Reading a minibinder interface through its substitutions

The binder covers a patch of the target where hydrophobic side chains on a helix lie beside a strand and several loops, with charged residues around the edge. The target is a response regulator receiver domain-containing protein from Bacteroides heparinolyticus, and the binder is a helical protein of 72 residues.

Target sequence: MNKNFKVIIVEDVKLELKGTEEIFRHEIPNAEVIGTAMTEQEFWTLMENGVPDLVLLDLGLGGSTTIGVDICRNIIKRYPDVHVLIFTGEILNEKLWVDVLEAGADGIILKTGELLTKTDVQAVMDGKKWSSIILS

Starting binder: STEERIRELKRLLIQIFLGNLPPEALKAFIELLKEEFDSEIENLSEEERALMEKIIRILHNWVERAERRARR

Modelled complex:
Amino acid sequence: MNKNFKVIIVEDVKLELKGTEEIFRHEIPNAEVIGTAMTEQEFWTLMENGVPDLVLLDLGLGGSTTIGVDICRNIIKRYPDVHVLIFTGEILNEKLWVDVLEAGADGIILKTGELLTKTDVQAVMDGKKWSSIILS
Amino acid sequence: STEERIRELKRLLIQIFLGNLPPEALKAFIELLKEEFDSEIENLSEEERALMEKIIRILHNWVERAERRARR
Repeated sequence: MNKNFKVIIVEDVKLELKGTEEIFRHEIPNAEVIGTAMTEQEFWTLMENGVPDLVLLDLGLGGSTTIGVDICRNIIKRYPDVHVLIFTGEILNEKLWVDVLEAGADGIILKTGELLTKTDVQAVMDGKKWSSIILS
Repeated sequence: STEERIRELKRLLIQIFLGNLPPEALKAFIELLKEEFDSEIENLSEEERALMEKIIRILHNWVERAERRARR
């Protein structure tokens, strides 16, 4: 299968990172995972070595959503062509939603019981603003 | 109340995000929001004004990114 786009995964929980890699390997074969990072420092080092088409970013990095939102903002500021898809277990109240949208994320997927799907990733890569969260 | 209006504004931003409007439609919507903001500014709390200004800025940024990507 020819790869269509490159992905970096940012996740500080090792089992979740491995699970996400397996989703890409088995469910999203046109994505090439070119790196994984468990810390912000590791992420920026990866970016120096090769800019991806997509960053899959956990908001809860280091136990705080502030770090994840800041990473998203800095990706978009420095690399405006990179897509950022948030993949998070955090509860998204309206304030956190606004913070993520202000930072420039292209999509938000909740980890709660749902696996990341090819549809989620492809929607973002097709230029859609995307979420698994339904507004009531 | 002020809290209800703040929540409604945040939900509006989320709805616009998920609506995937083309840049031209988004620009038109931004102008409508600016007109509403200008007409209501004296009736808005400081929090409502700050949020409305933030929303308008976010929408402008989305237009700029969409136009940049279209030029590629």

The binder's first and third helices face the target. Every residue named below with a number up to 72 is the binder's, and higher numbers are the target's. Nothing is measured in a laboratory: structures and outcomes alike are computed. Each variant is built on and compared with the reference, the best design so far, which is initially the starting binder.

1. R72→N changes the binder's last residue, which has no stable contact with the target. The predicted consequence for complex formation is no real difference, so the reference stays. N72 only grazes target D81, and the arginine probably had little to lose in this design.

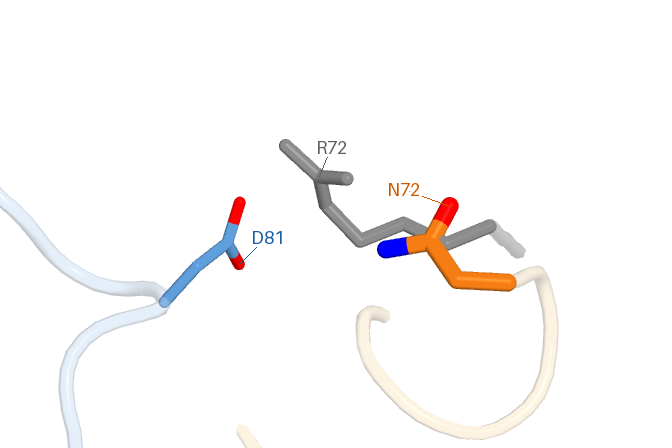
R72→N near target D81, with the old side chain in gray, the new one in orange and target residues in blue. Here and below, any dashes link polar atoms that lie close in one sampled model; the text follows the consensus of the predictions, so the two can differ.

2. R68→M, in helix 3, replaces an arginine that rests on target P80 and forms a salt bridge with D81. Predicted binding is flat against the reference, which is retained. M68 still lies against P80, and binder R69 gains a hydrogen bond to that proline's backbone. The salt bridge appears dispensable, or else the new bond offsets its loss.

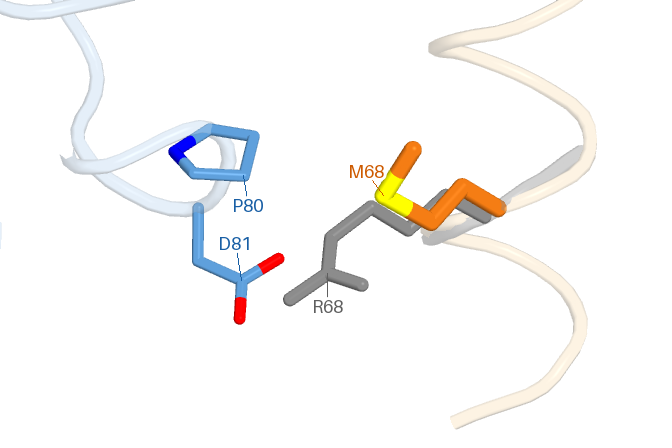
R68→M beside target P80 and D81.

3. I14→M and F17→Y alter helix 1, where I14 touches target W97 and L135, and F17 touches W97, L101, D106 and K129. Predicted binding comes out weaker than for the reference, and both are dropped. M14 adds a contact with L101. Y17 hydrogen-bonds to the backbone of A105, D106 and G107 but leaves W97, while binder L13 loses V98. Burying a hydroxyl may cost more than its bonds repay, though the methionine could equally be responsible.

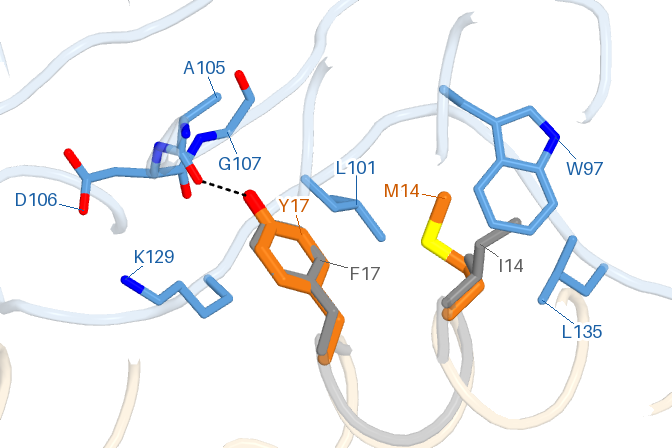
F17→Y and I14→M among target W97, L101, D106, K129 and L135.

4. D38→E, R65→H and R68→Y come together. D38, in helix 2, has no lasting target contact. R65 touches target I76, bonds to the G104 backbone and pairs with D106, but sits near the like-charged K129; R68 meets P80 and D81. This variant is predicted to bind better and becomes the reference. E38 stays clear of the target, H65 lies against I76 and P80, and Y68 rests on P80. H65 and binder R69 hydrogen-bond to the P80 backbone, and binder W62 to that of L101. Rings against the proline and less charge repulsion plausibly help, but no single substitution can be credited.

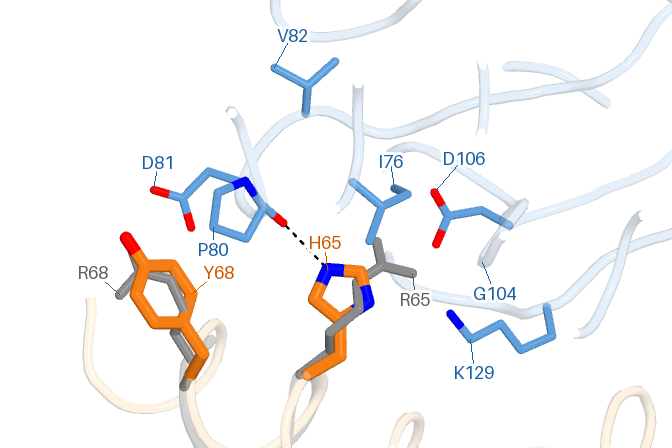
R65→H and R68→Y near target I76, P80, D81, D106 and K129.

5. R11→S and L13→Y change helix 1, where R11 brushes target L135 and L13 sits against V98 and L101. The predicted consequence is a large loss, and the variant is discarded. The model cannot place this binder reliably, so there are no new contacts to read. Tyrosine may be too bulky for the leucine's site, but that is conjecture.

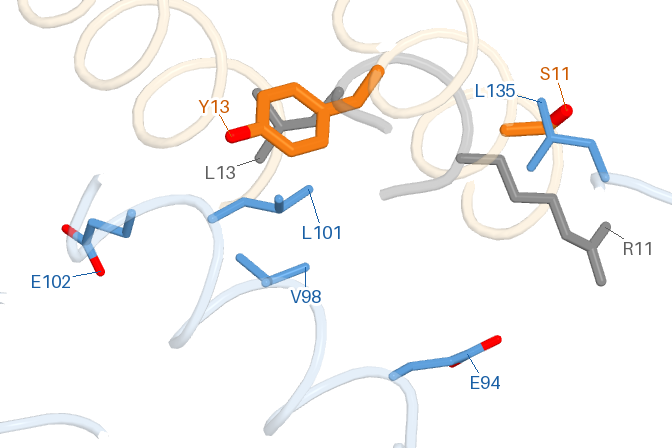
L13→Y and R11→S near target E94, V98, L101 and L135.

6. W62→L, R69→Q and R72→H alter helix 3 and the tail. W62 lies on target L101 and bonds to its backbone. R69 bonds to the backbone of P80 and V82 and pairs with D106, close to K129, while R72 now pairs with D81. Predicted binding is sharply down, so none is kept. L62 touches K129 instead, Q69 touches G127, and H72 has no stable partner. Losing these hydrogen bonds and salt bridges together probably unseats this end of the binder.

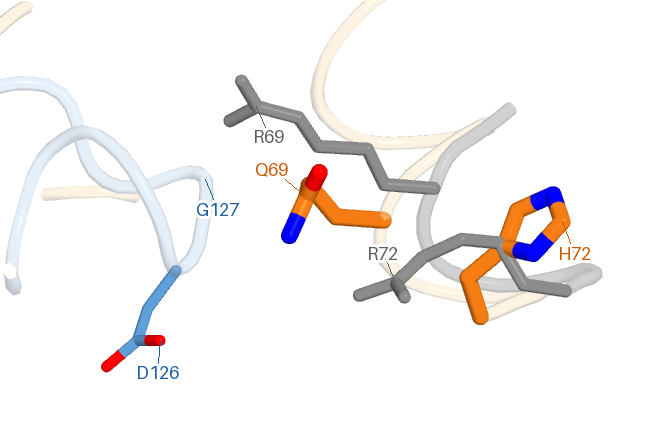
R69→Q and R72→H near target D126 and G127, with the old binder superimposed on the new pose.

7. N20→E, H65→A and R69→V affect both contacting regions. N20, in the loop after helix 1, touches target K128 and K129 and bonds to the K129 backbone; H65 meets I76 and P80, and R69 meets P80, V82 and D106. Binding is predicted to be far weaker than for the reference, which stands. No dependable pose emerges. Alanine and valine side chains cannot make hydrogen bonds, which may matter, although the effect of E20 cannot be separated.

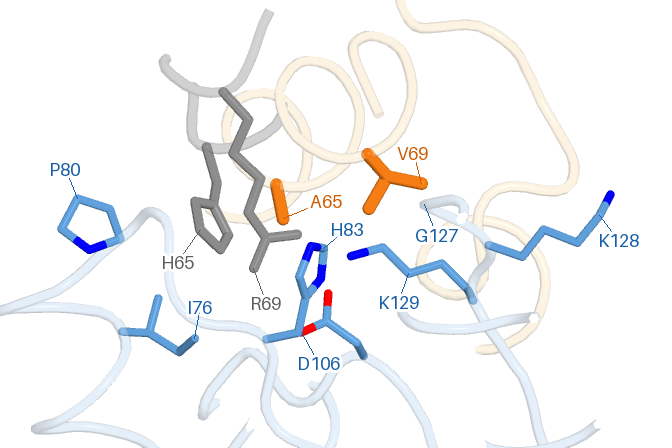
R69→V and H65→A near target I76, P80 and D106, with the variant superimposed on the earlier design's pose.

8. L18→I and N20→Q replace a leucine lying against target W130 and the asparagine beside K128 and K129. The variant is predicted to bind much worse and is set aside. I18 has no lasting contact, while Q20 keeps K128 and the backbone bond but no longer rests against K129. Even conservative substitutions change branching and reach, which may spoil the fit against this target loop.

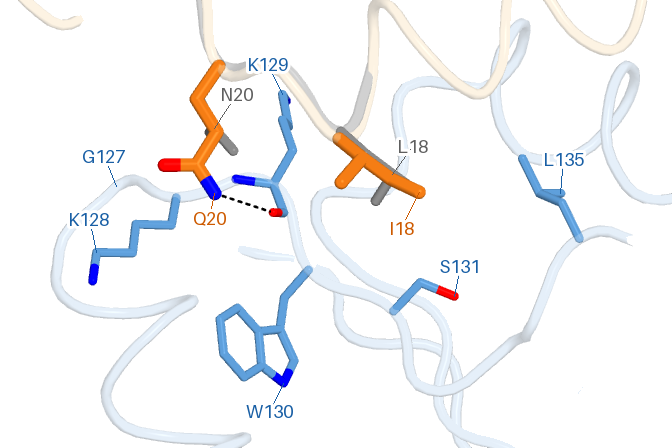
N20→Q and L18→I beside target K128, K129 and W130.

9. F17→L replaces the ring that touches target L101, D106 and K129. The predicted effect on complex formation is a large loss, and phenylalanine stays. L17 reaches only L101. Because this substitution stands alone, it shows that a hydrophobic side chain is not enough here: the site appears to need the size and flat surface of an aromatic ring.

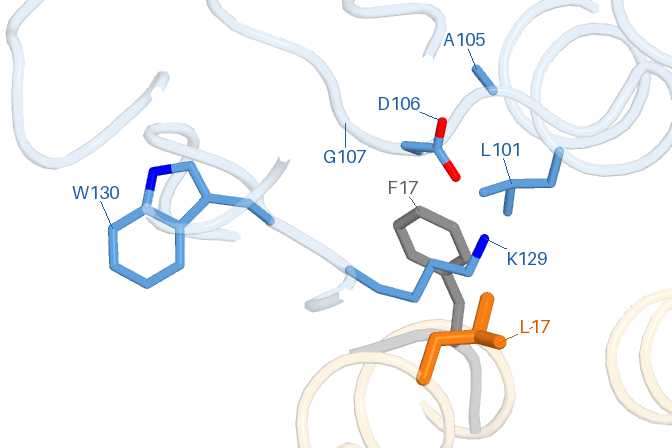
F17→L among target L101, D106, K129 and W130.

10. R7→S, L18→M and Y68→R replace residues resting on target E94, W130 and P80, respectively. Predicted binding falls far below the reference, and all are dropped. S7 loses E94, M18 keeps W130 and adds S131, and R68 still touches P80. Serine is probably too short to reach the glutamate, but the contacts do not establish what causes so large a fall.

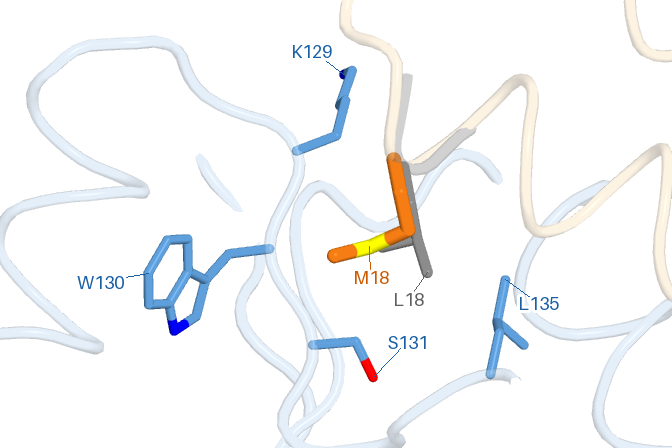
L18→M beside target W130, S131 and L135.

11. L13→F, F17→E and L18→V rework helix 1, where L13 touches target V98 and L101, F17 touches L101, D106 and K129, and L18 touches W130. Modelled binding comes out much weaker, leaving the reference unchanged. The binder shifts: F13 meets W97 and L101, E17 has no stable contact, V18 barely reaches W130, and binder K10 loses E94 and V98. A carboxylate probably suits the partly hydrophobic site near D106 poorly, though the other substitutions may contribute.

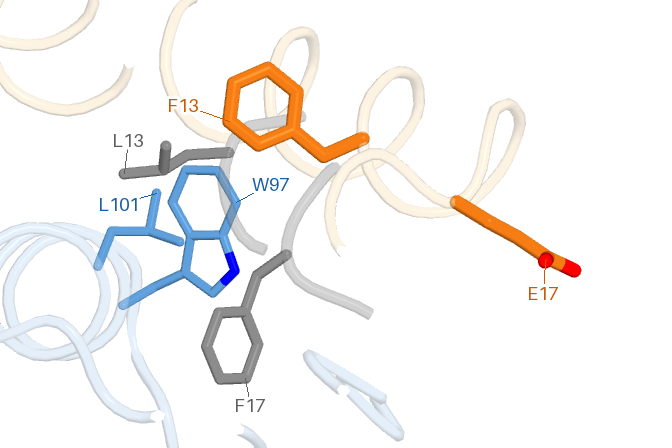
F17→E and L13→F near target W97 and L101, with the old binder superimposed on the new pose.

12. F17→W again replaces the ring against target L101, D106 and K129. This variant is predicted to bind the target better and becomes the reference. W17 keeps those partners, adds W97, G107, I108 and W130, and hydrogen-bonds to the A105 backbone. The larger indole seems to fill the pocket, offering a hydrogen bond along with more nonpolar surface than tyrosine has.

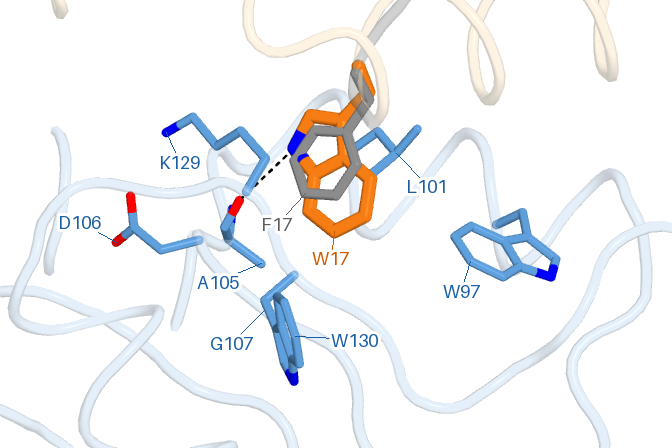
F17→W among target W97, L101, A105, D106, K129 and W130.

13. K54→L, in helix 3, removes a lysine that forms salt bridges with target D99 and E102. No clear difference in complex formation is predicted, so lysine remains. L54 only skims V98 and E102. Salt bridges at the edge of an interface compete with water, which may explain why these seem to count for little.

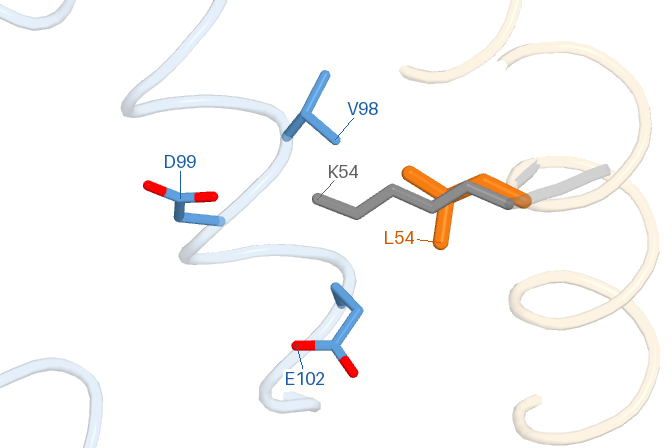
K54→L near target V98, D99 and E102.

14. L13→I and Y68→N replace the leucine against target V98 and L101 and the tyrosine against P80. Predicted binding is steeply down, and neither is carried forward. I13 makes only glancing contact with its partners, and N68 has no stable contact. Each gives up nonpolar packing, so either or both could account for the result.

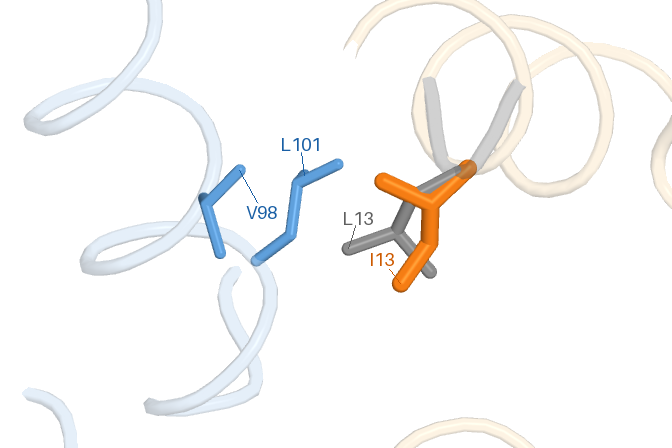
L13→I beside target V98 and L101.

15. R7→K, R11→Y and H65→I come together. R7 touches target E94, R11 bonds to the S136 backbone, and H65 touches I76 and P80 and bonds to the P80 backbone. Predicted binding comes out about equal to the reference, which is kept. K7 retains E94, Y11 brushes it, I65 touches only I76, and binder Y68 gains D81. The lost hydrogen bonds look dispensable, unless gains and losses cancel.

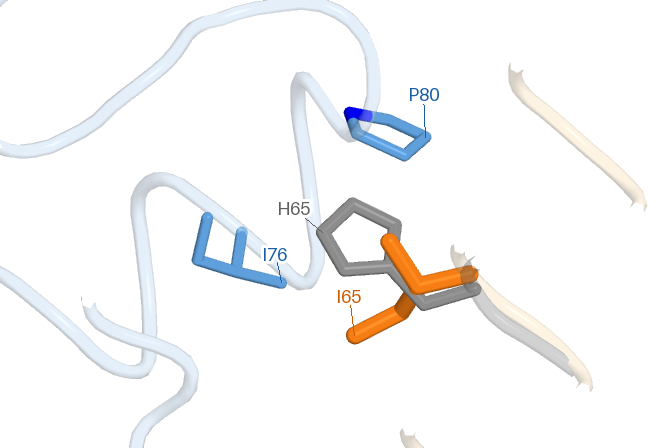
H65→I beside target I76 and P80.

16. W17→V, R57→K and R69→L replace the tryptophan in the pocket by target W97 and L101, an arginine that grazes E102, and the arginine engaging P80, V82 and D106. The variant is predicted to bind far worse and is rejected. Its placement is too uncertain to yield contacts. Valine probably leaves the pocket underfilled, as leucine seemed to, and losing R69 may add to the cost.

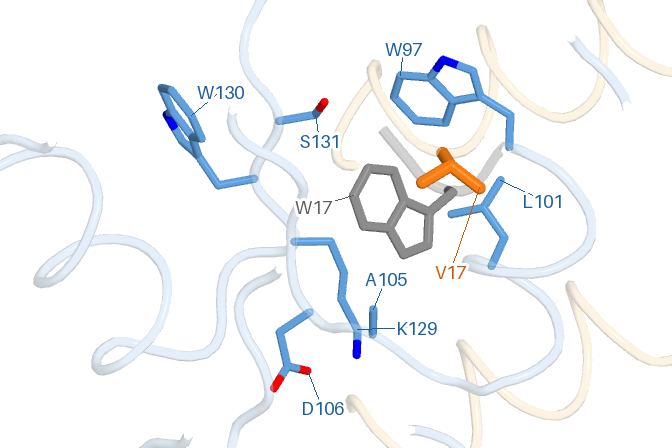
W17→V among target W97, L101, D106, K129 and W130.

17. R11→G and L18→W change the arginine bonded to the target S136 backbone and the leucine now resting on L135. The predicted consequence is a large loss, and the reference holds. G11 has no lasting contact, while W18 spreads over S131, I134 and L135. The contacts alone do not explain this; glycine may destabilize helix 1, or the tryptophan may fit awkwardly.

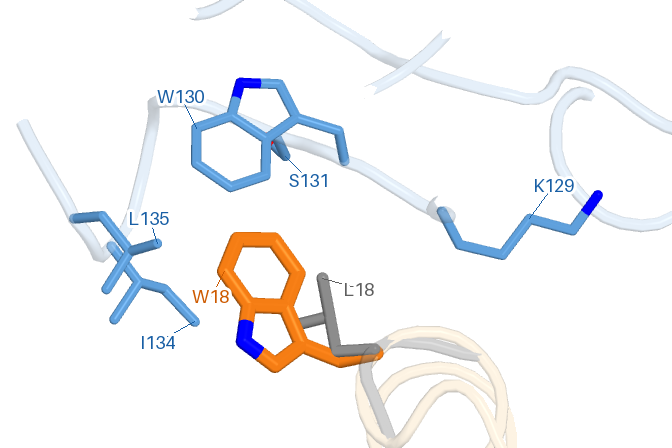
L18→W near target S131, I134 and L135.

18. K10→I and R72→Q replace a helix 1 lysine lying against target E94 and V98 and the terminal arginine paired with D81. Predicted binding is far up, and this variant becomes the reference. I10 keeps both partners and adds L135, while Q72 touches D81 without a salt bridge. Binder R7 gains a salt bridge with E94 and contact with L135, and R11 bonds to the L135 backbone, although some contacts go, including W17 with W130. Isoleucine plausibly suits the nonpolar V98 and L135 better than lysine, but neither substitution is tested alone.

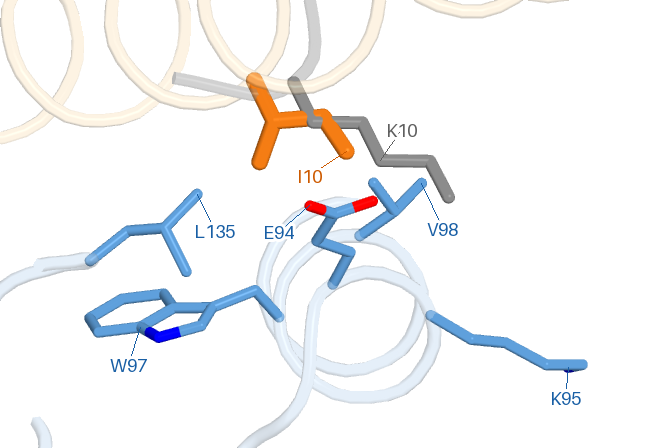
K10→I among target E94, W97, V98 and L135.

The best design overall carries K10→I, F17→W, D38→E, R65→H, R68→Y and R72→Q. It is predicted to bind far better than the starting binder, with a confidently modelled interface.

Final binder: STEERIRELIRLLIQIWLGNLPPEALKAFIELLKEEFESEIENLSEEERALMEKIIRILHNWVEHAEYRARQ

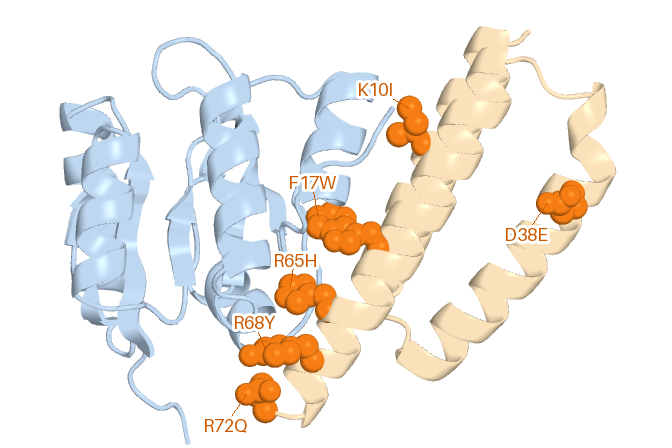
The final complex, with the target in pale blue, the binder in pale orange and the side chains that differ from the start as orange spheres.

The predictions favor a large aromatic residue at binder position 17, best of all tryptophan, in the pocket formed by target W97, L101, D106 and K129. This is the clearest lesson, since single substitutions support it. Around it they favor aliphatic side chains: I10 and I14 toward L135 and the target helix, L13 on L101, and L18 on W130, with N20 bonded to the K129 backbone. On helix 3 they favor W62 on L101, H65 and Y68 against P80, and an arginine at 69 that reaches both backbone and D106. These preferences come largely from combined substitutions and are less certain. The salt bridges from position 54, and from 68 in the starting design, appear optional.

The predictions argue against small or acidic residues at 17, against shrinking 7 or 11 to serine or glycine, and against replacing L13, L18, N20 or R69. Every variant that does so is predicted to bind much worse, though usually alongside other changes.